The target is pseudouridylate synthase from Bacteroidales.

Target sequence: MKLETIDIHELLPQREPFIMVDRLTFFDEQRTSTRFVVRADNLFVEDGVMDACALAEDMAQTCAARLGYVNKYILKREIQVGFIGAVKNMVVTACPRVGDVLETTIEVIEQVLDLTLVKATVCSGSQTLATAEMKIALANEIEEA

Starting minibinder: NEFDDLEFLLFLSQEIQKGGKNDKEKIAEFLREMFEMVKKYMKHSKYFKIVLNYIRRIAKYLGKYGKDLLKEVEKLL

Computed backbone of the complex, before any changes:
């Protein structure tokens, strides 16, 4: 699979300035990873530092990117209406600066009916910036690869 | 009931997806609704400030459509 060649806009309905994911970097049955370069003009950057809220958004958009990938490339169907989710136990240990490269991984922990629990981790280099647990649901959709 | 989860952050991201990417007035309407819910249900959440900053940054981007909301949010930060 040629993940790095997929245009992220085909997986997400968001457009600038709201996009917080540049590309998929990994996918399997349990994990999805994405990459994002922190730019000075990013909506959530102030005084060269990206706010903690953007880390939550990056995690959320990584979840959305996984769902878009599964729908388009595995199930071969149209993108769904969207997803409904929640974030729990979020811990932020540092906020990134302009120029930092975010590598975000979500790992499926549990799936019950149409709900999926994932653990999300945002890193820059060797440093973990944030972790959280997220609950994901699609309206009337259950399938995950 | 208390919201320890960041449900509203993900909900707002969905609403922006649906129709707000080029319509700042519509985004402002959704953002106002989110702000009122955050004030009502999340003022004691450890995530309160994170969600307020999310709202603040978007309100600032919205220019004139977010001006009043921006002032209100900043009073709580």
């Amino acid at each position: 699979m040629k993940l790095e060649t997929i245009d992220i806009h085909e997986l997400l309905p968001q457009r600038e300035p709201f996009i917080m994911v540049d590309r998929l970097t990994f996918f399997d049955e349990q994990r999805t990873s994405t990459r994002f370069v922190v730019r000075a003009d990013n909506l959530f950057v102030e005084d060269g530092v990206m706010d903690a809220c953007a880390l939550a958004e990056d995690m959320a958009q990584t979840c959305a990117a996984r769902l878009g990938y599964v729908n388009k490339y595995i199930l071969k169907r149209e993108i769904q209406v969207g997803f409904i989710g929640a974030v729990k136990n979020m811990v932020v240990t540092a906020c990134p600066r302009v120029g930092d490269v975010l590598e975000t991984t979500i790992e499926v922990i549990e799936q019950v009916l149409d709900l999926t629990l994932v653990k999300a981790t945002v890193c820059s280099g060797s440093q973990t910036l944030a972790t959280a647990e997220m609950k994901i649901a699609l309206a009337n959709e259950i399938e995950e690869a | 009931n208390e919201f320890d989860d960041l449900e509203f952050l993900l909900f707002l991201s969905q609403e922006i997806q649906k129709g707000g990417k080029n319509d700042k007035e519509k985004i402002a309407e959704f953002l106002r609704e989110m702000f009122e819910m955050v004030k009502k249900y999340m003022k004691h959440s450890k995530y309160f400030k994170i969600v307020l900053n999310y709202i603040r940054r978007i309100a600032k981007y919205l220019g004139k459509y977010g001006k009043d909301l921006l002032k209100e949010v900043e009073k709580l930060l």

Every structure and binding outcome here comes from computation, not from experiment.

## Step 1: L6->M

The binder's loop residue L6 rests against target V87 and M90, with a backbone hydrogen bond to V87. Methionine leaves predicted binding about the same, and the starting design remains the parent sequence. M6 keeps only the packing against V87, which suggests that the other contacts are dispensable.

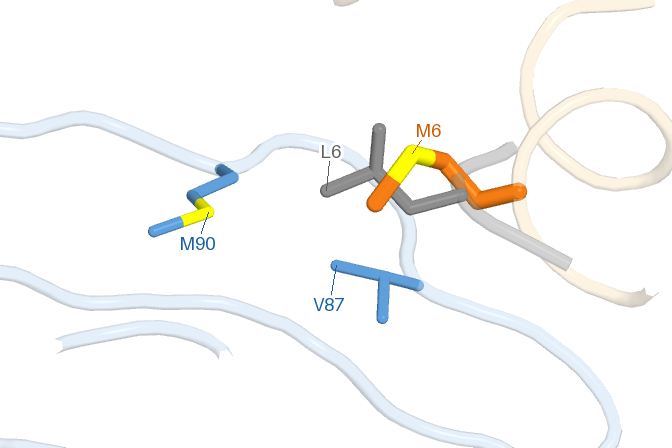
Binder L6->M beside target V87 and M90, with the old side chain gray, the new one orange and target residues blue. Here and below, any dashes link polar atoms that lie close in one sampled model; the discussion ignores those that don't recur across predictions.

## Step 2: Y47->W

In binder helix 3, Y47 hydrogen-bonds to the backbone of target N89 and M90 and lies against M90. The mutant is a far poorer predicted binder. W47 meets target M90 and V92, but the hydrogen bonds disappear and the binder moves. A larger ring apparently cannot replace the tyrosine hydroxyl.

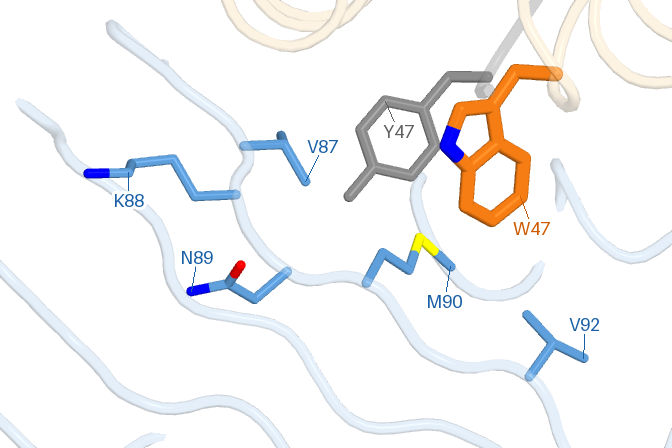
Binder Y47->W with target N89, M90 and V92.

## Step 3: Y61->V

Binder Y61, further along helix 3, covers target P17 and L43. Valine makes a poorer predicted binder. V61 contacts target P17 and F18 in an altered pose, while binder L6, S13 and Q17 lose contacts. The short side chain may make the binder settle differently, at a cost elsewhere.

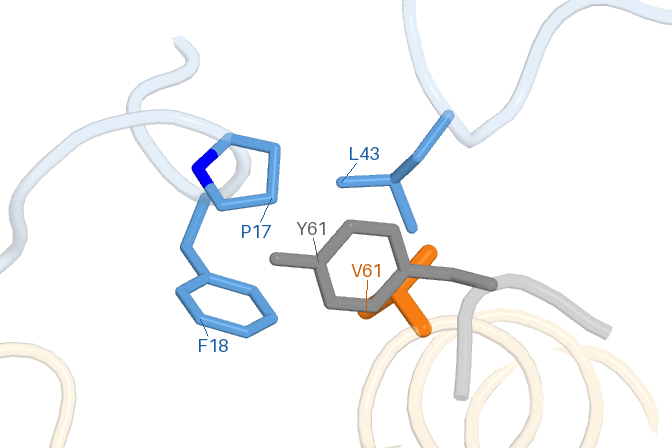
Binder Y61->V with target P17, F18 and L43.

## Step 4: D4->N + Q14->M + Y54->L

Binder D4, in a loop, grazes target V87, and binder Q14 in helix 1 grazes target G82, F83 and I84. Y54 in helix 3 sits against target F44 and C53. The result is a far poorer predicted binder. It cannot be placed reliably on the target, so contacts cannot show which mutation is responsible.

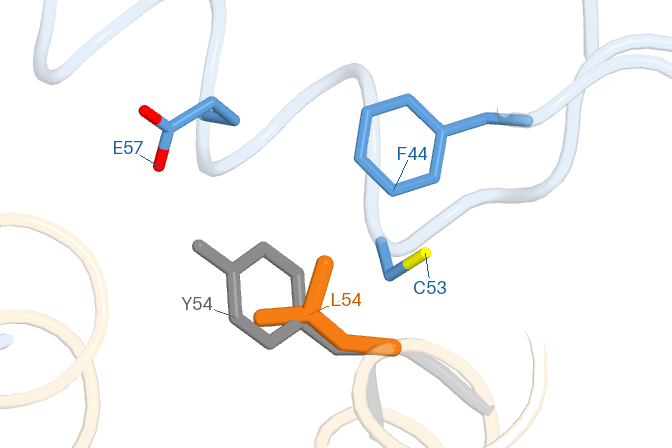
Binder Y54->L with target F44, C53 and E57.

## Step 5: R57->I

Binder R57 in helix 3 hydrogen-bonds to the backbone of target L43 and V45, leans on F44 and E46, and forms a salt bridge with E46. Isoleucine gives a better predicted binder, which becomes the parent sequence. The binder repositions, with I57 against target L43, F44 and D51, and binder N53 loosens from D51. A compact nonpolar side chain probably suits the leucine and phenylalanine here, and it avoids the cost of stripping water from a charge.

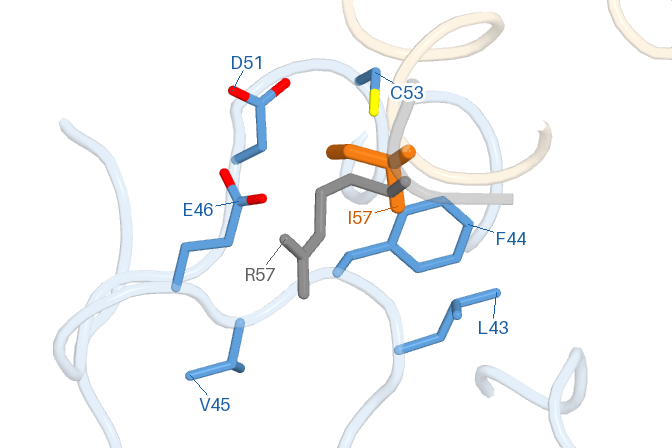
Binder R57->I with target L43, F44, E46 and D51.

## Step 6: E7->M + L9->Q + Y54->A

In binder helix 1, E7 skims target G85 and A86, and L9 skims target I84. Binder Y54 contacts target F44 and C53 and hydrogen-bonds to E57. Together the mutations make a poorer predicted binder. In the changed pose, M7 has no stable partner, Q9 meets target I84, and A54 retains only target C53. Losing the tyrosine may matter, as in step 4, but neither step isolates it.

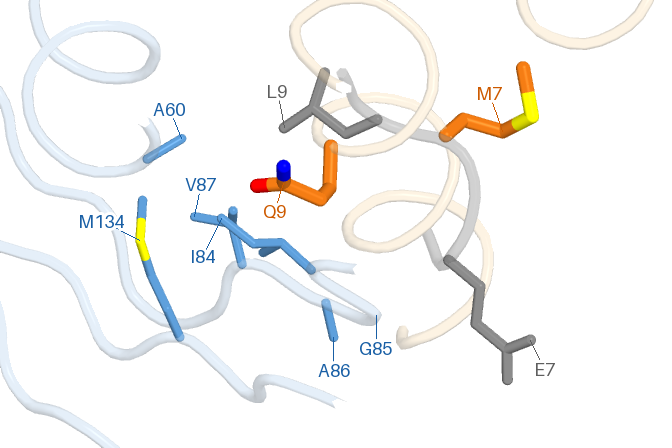
Binder E7->M + L9->Q with target I84, G85, A86 and V87.

## Step 7: Y47->E

Binder Y47 still lies against target M90 and bonds to the backbone of N89 and M90. The glutamate variant is neither a better nor a poorer predicted binder, and the parent sequence keeps tyrosine. E47 preserves the hydrogen bonds without the packing. Set beside step 2, this suggests that the polar link matters more than the ring.

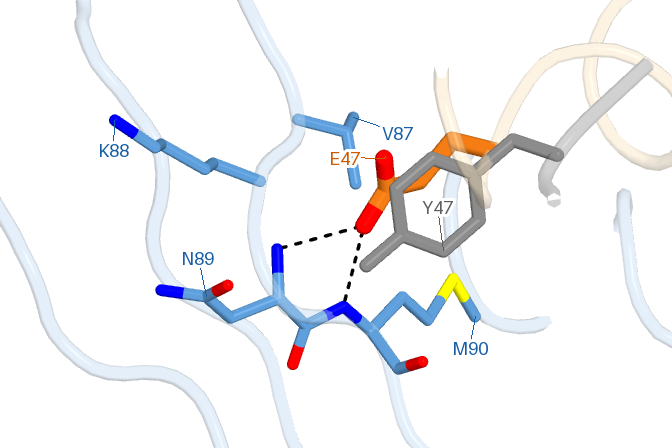
Binder Y47->E with target V87, K88, N89 and M90.

## Step 8: L6->Y + N53->H + Y61->W

Binder L6 now only brushes target V87, and N53 in helix 3 brushes target D51 and C53. Binder Y61 spans target P17, F18 and L43. This combination is a poorer predicted binder. The binder moves, Y6 and H53 settle against target V87 and D51 respectively, and W61 keeps the tyrosine's partners. These contacts do not explain the decline.

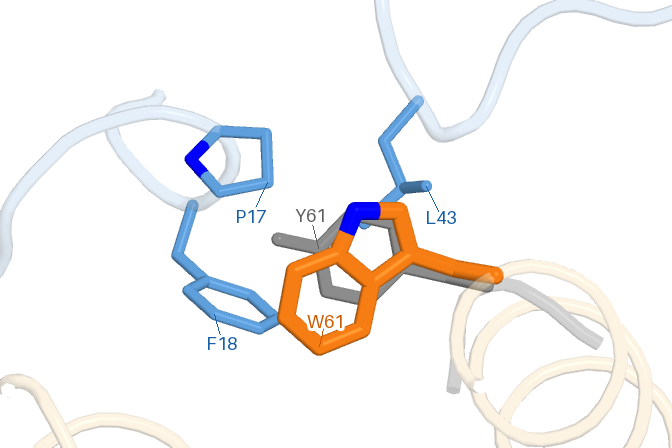
Binder Y61->W with target P17, F18 and L43.

## Step 9: L10->I + Q14->Y + I50->R

In binder helix 1, L10 lightly touches target I84, and Q14 rests on target F83. I50 in helix 3 contacts target C53. A far poorer predicted binder results. I10 stays marginal and Y14 stays on F83, but R50 moves to target A52, and the displaced binder loses Y47's packing against target M90. A long, charged side chain may fit badly beside C53, though the other mutations could contribute.

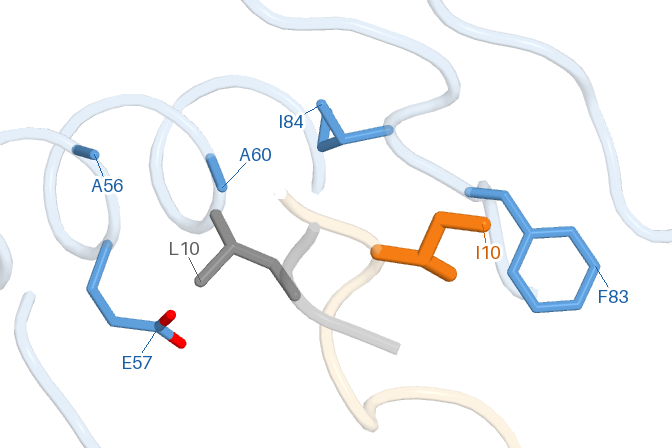
Binder L10->I with target A60, F83 and I84.

## Step 10: E7->K + L9->Y + Q17->T

These residues of binder helix 1 make only glancing contacts: E7 with target G85 and A86, L9 with target I84, and Q17 with target P13. The variant is a better predicted binder, and all three mutations join I57 in the parent sequence.

In the new pose, T17 lies against target Q14 and F18, and its backbone hydrogen-bonds to that of target R15. Binder K18 also gains target P13. K7 remains peripheral, and Y9 only skims target C53, A56 and E57. The closer fit to the target loop is a plausible cause, but no mutation is tested alone.

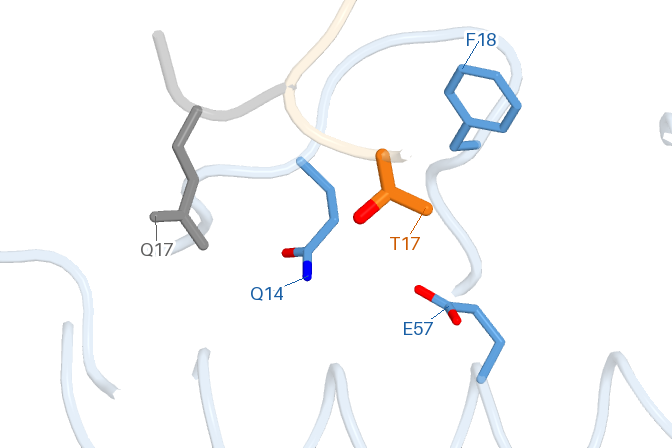
Binder Q17->T with target Q14, F18 and E57, the old binder superimposed on the new pose.

## Step 11: L6->M

In the new parent sequence, binder L6 sits against target V87. Methionine yields a comparable predicted binder and is not kept. M6 makes the same contact, so either nonpolar side chain seems adequate, as in step 1.

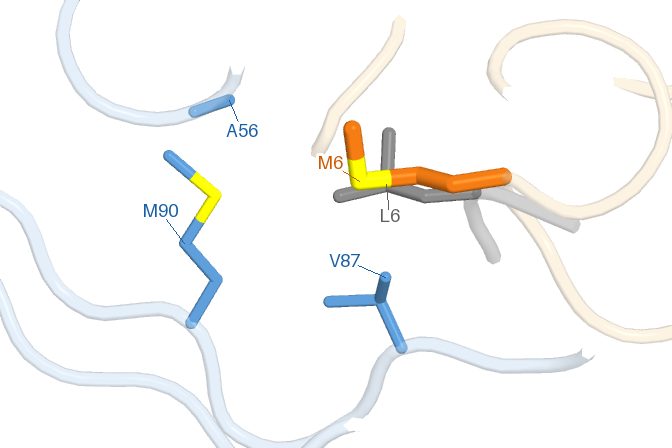
Binder L6->M with target A56, V87 and M90.

## Step 12: S13->Q + K18->T + N22->K

In binder helix 1, S13 hydrogen-bonds to target E57, and K18 contacts target P13. The binder's loop residue N22 has no lasting partner. The mutations produce a poorer predicted binder. Q13 keeps the bond to E57, T18 touches target P13 and Q14, and K22 remains unengaged. With the contacts preserved, the cause is unclear.

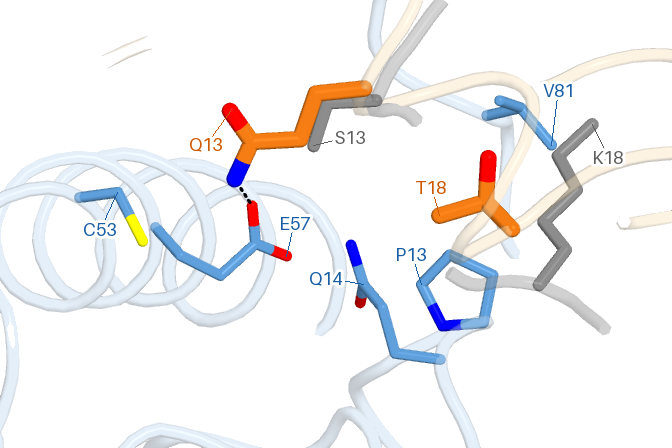
Binder S13->Q + K18->T with target P13, Q14 and E57.

## Step 13: L6->M + K18->T + N53->E

Binder L6 and K18 contact target V87 and P13 respectively, while binder N53 grazes target D51. This variant is a far poorer predicted binder, with no dependable placement on the target. Since L6->M alone is neutral, suspicion falls on the other mutations. E53 might, for example, repel target D51.

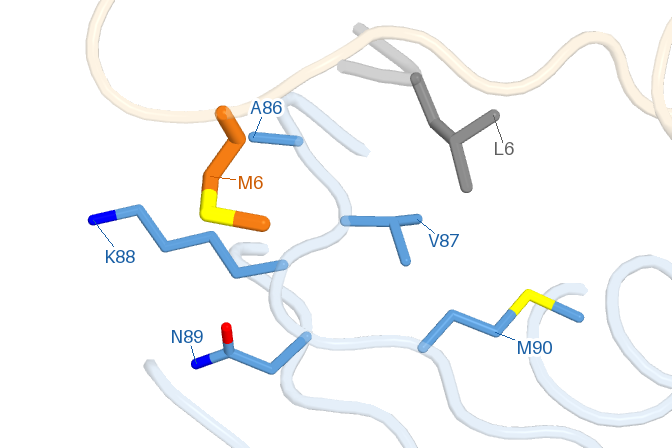
Binder L6->M with target A86, V87 and M90, the variant superimposed on the earlier design's pose.

## Step 14: K18->G

Binder K18 leans on target P13. With glycine, the design is a poorer predicted binder. G18 scarcely reaches target P13 and Q14, and binder T17 loses its packing against target Q14 and its backbone bond to R15. Glycine removes the side chain and tends to loosen helices, either of which could unsettle its neighbor.

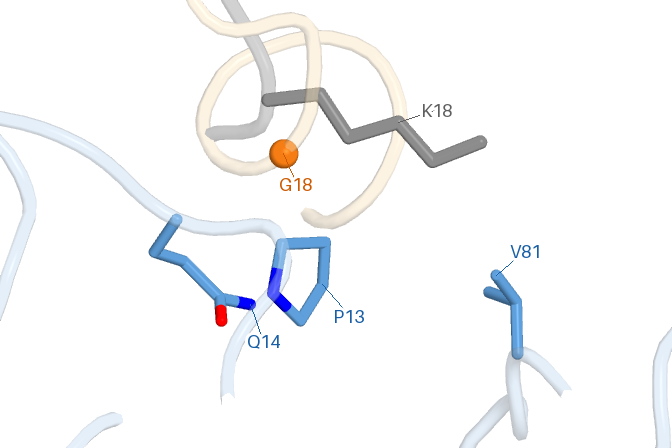
Binder K18->G with target P13, Q14 and V81.

## Step 15: Q14->L

Binder Q14 hydrogen-bonds to the backbone of target G82. The leucine mutant is a poorer predicted binder. L14 lies against target V81 instead, and binder T17 loses its backbone bond to target R15. The glutamine amide likely helps position helix 1 in a way that nonpolar contact does not.

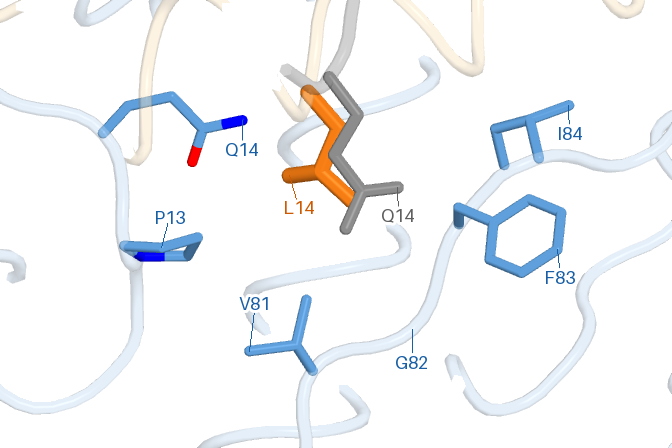
Binder Q14->L with target V81, G82 and F83.

## Step 16: R56->V

Binder R56 in helix 3 forms a salt bridge with target E46. Valine here gives a poorer predicted binder. V56 finds no consistent partner, and although binder I58 gains target F44, binder T17 and K18 lose their links to target R15 and P13. The charge pair may steady the binder well beyond its own site.

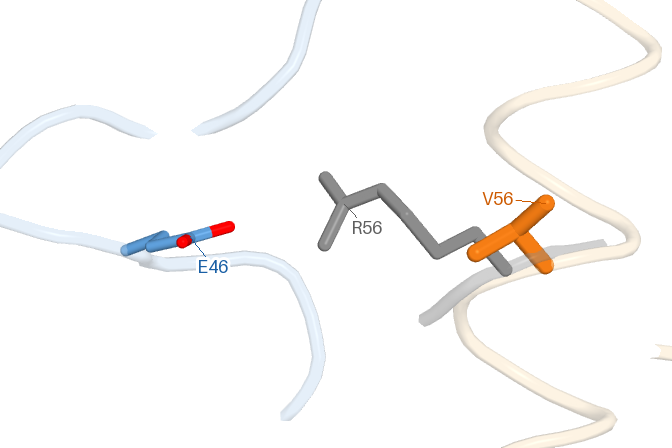
Binder R56->V with target E46.

## Step 17: F11->L + Y47->F + I58->F

Binder F11 in helix 1 contacts target F83. In helix 3, Y47 touches target M90 and bonds to its backbone, and I58 meets target F18. The outcome is a far poorer predicted binder. L11 and F47 keep their packing and F58 adds target L43 and F44, but F47 cannot make the hydrogen bond. The binder also moves, trading contacts along helix 1 and losing the backbone bond to target R15. A cost for the missing hydroxyl would fit steps 2 and 7, though the bulkier F58 may share the blame.

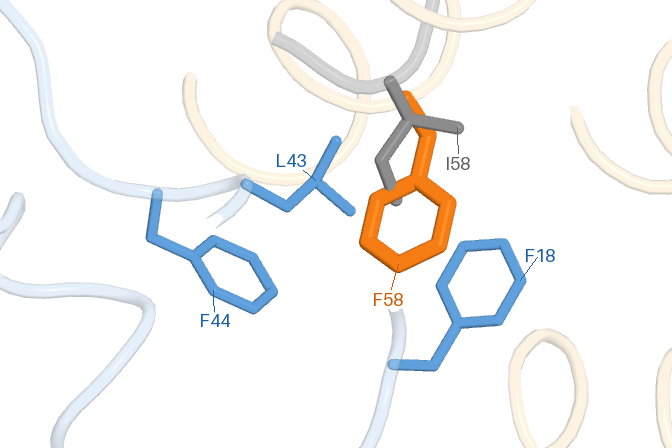
Binder I58->F with target F18, L43 and F44.

## Step 18: K7->L + L10->I + N53->E

Binder L10 nestles among target I84, A86, V87 and M134. Binder K7 skims target G85 and A86, and binder N53 skims target D51. These mutations make a far poorer predicted binder. Helix 1 sits differently: L7 reaches target V87, I10 merely grazes target E57, and T17 loses its backbone bond. Binder E53 lies near the like charge of target D51. Both that repulsion and isoleucine's different branching are plausible causes, echoing steps 13 and 9, but neither is isolated.

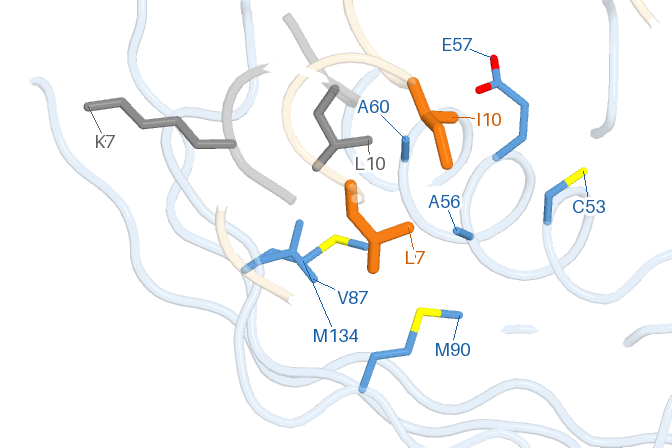
Binder K7->L + L10->I with target E57, A60, V87 and M134.

## Step 19: T17->D

Binder T17 touches target Q14 and F18 and shares a backbone hydrogen bond with R15. Aspartate turns the design into a far poorer predicted binder. D17 retains only target Q14, while binder I16 takes up contact with F18. A carboxylate probably suits that aromatic surface less well than threonine, whose methyl group can lie against it.

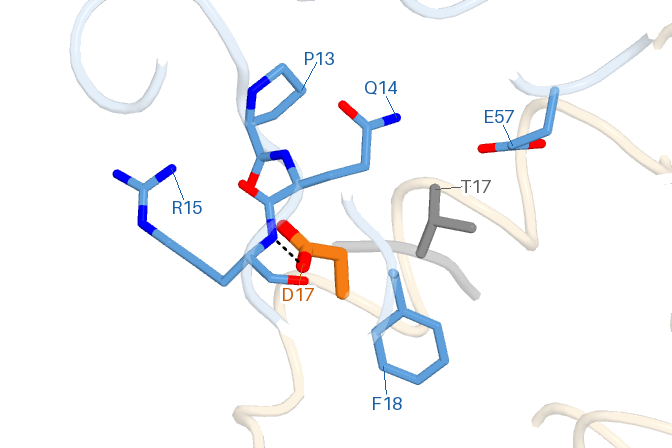
Binder T17->D with target Q14, R15 and F18.

## The final design

The best design comes from step 10 and carries E7->K + L9->Y + Q17->T + R57->I. It is a far better predicted binder than the start, and its interface is modelled with confidence.

Final sequence: NEFDDLKFYLFLSQEITKGGKNDKEKIAEFLREMFEMVKKYMKHSKYFKIVLNYIRIIAKYLGKYGKDLLKEVEKLL

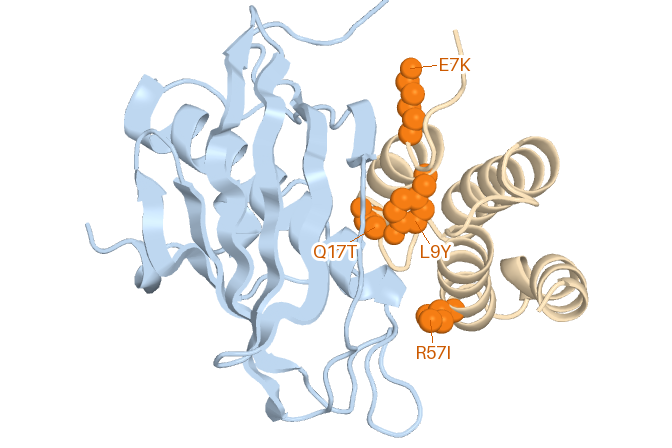
The final complex, with the target pale blue, the binder pale orange and side chains that differ from the start as orange spheres.

## What the target wants

In binder helix 1, the predictions favor a close fit to the target loop from P13 to F18. That means threonine at position 17, supported by lysine at 18 and by a hydrogen-bonding glutamine at 14 that reaches target G82. The backbone bond to target R15 disappears in many poorer variants. Binder L10 and F11 supply nonpolar contact around target F83 to V87, and binder S13 bonds to target E57. Position 6 accepts leucine or methionine.

In helix 3, the predictions favor a side chain at 47 that can hydrogen-bond to the target backbone at M90, arginine at 56 facing target E46, and nonpolar isoleucine at 57 against target L43 and F44. Tyrosine is preferred over valine at 61. Binder I50, Y54 and I58 cover target C53, F44 and F18, although they are only ever mutated alongside other residues.

The predictions argue against aspartate at 17, glycine at 18, leucine at 14, tryptophan at 47 and valine at 56. With less certainty, they also discourage isoleucine at 10, arginine at 50, a smaller residue at 54, and a negative charge at 53 beside target D51.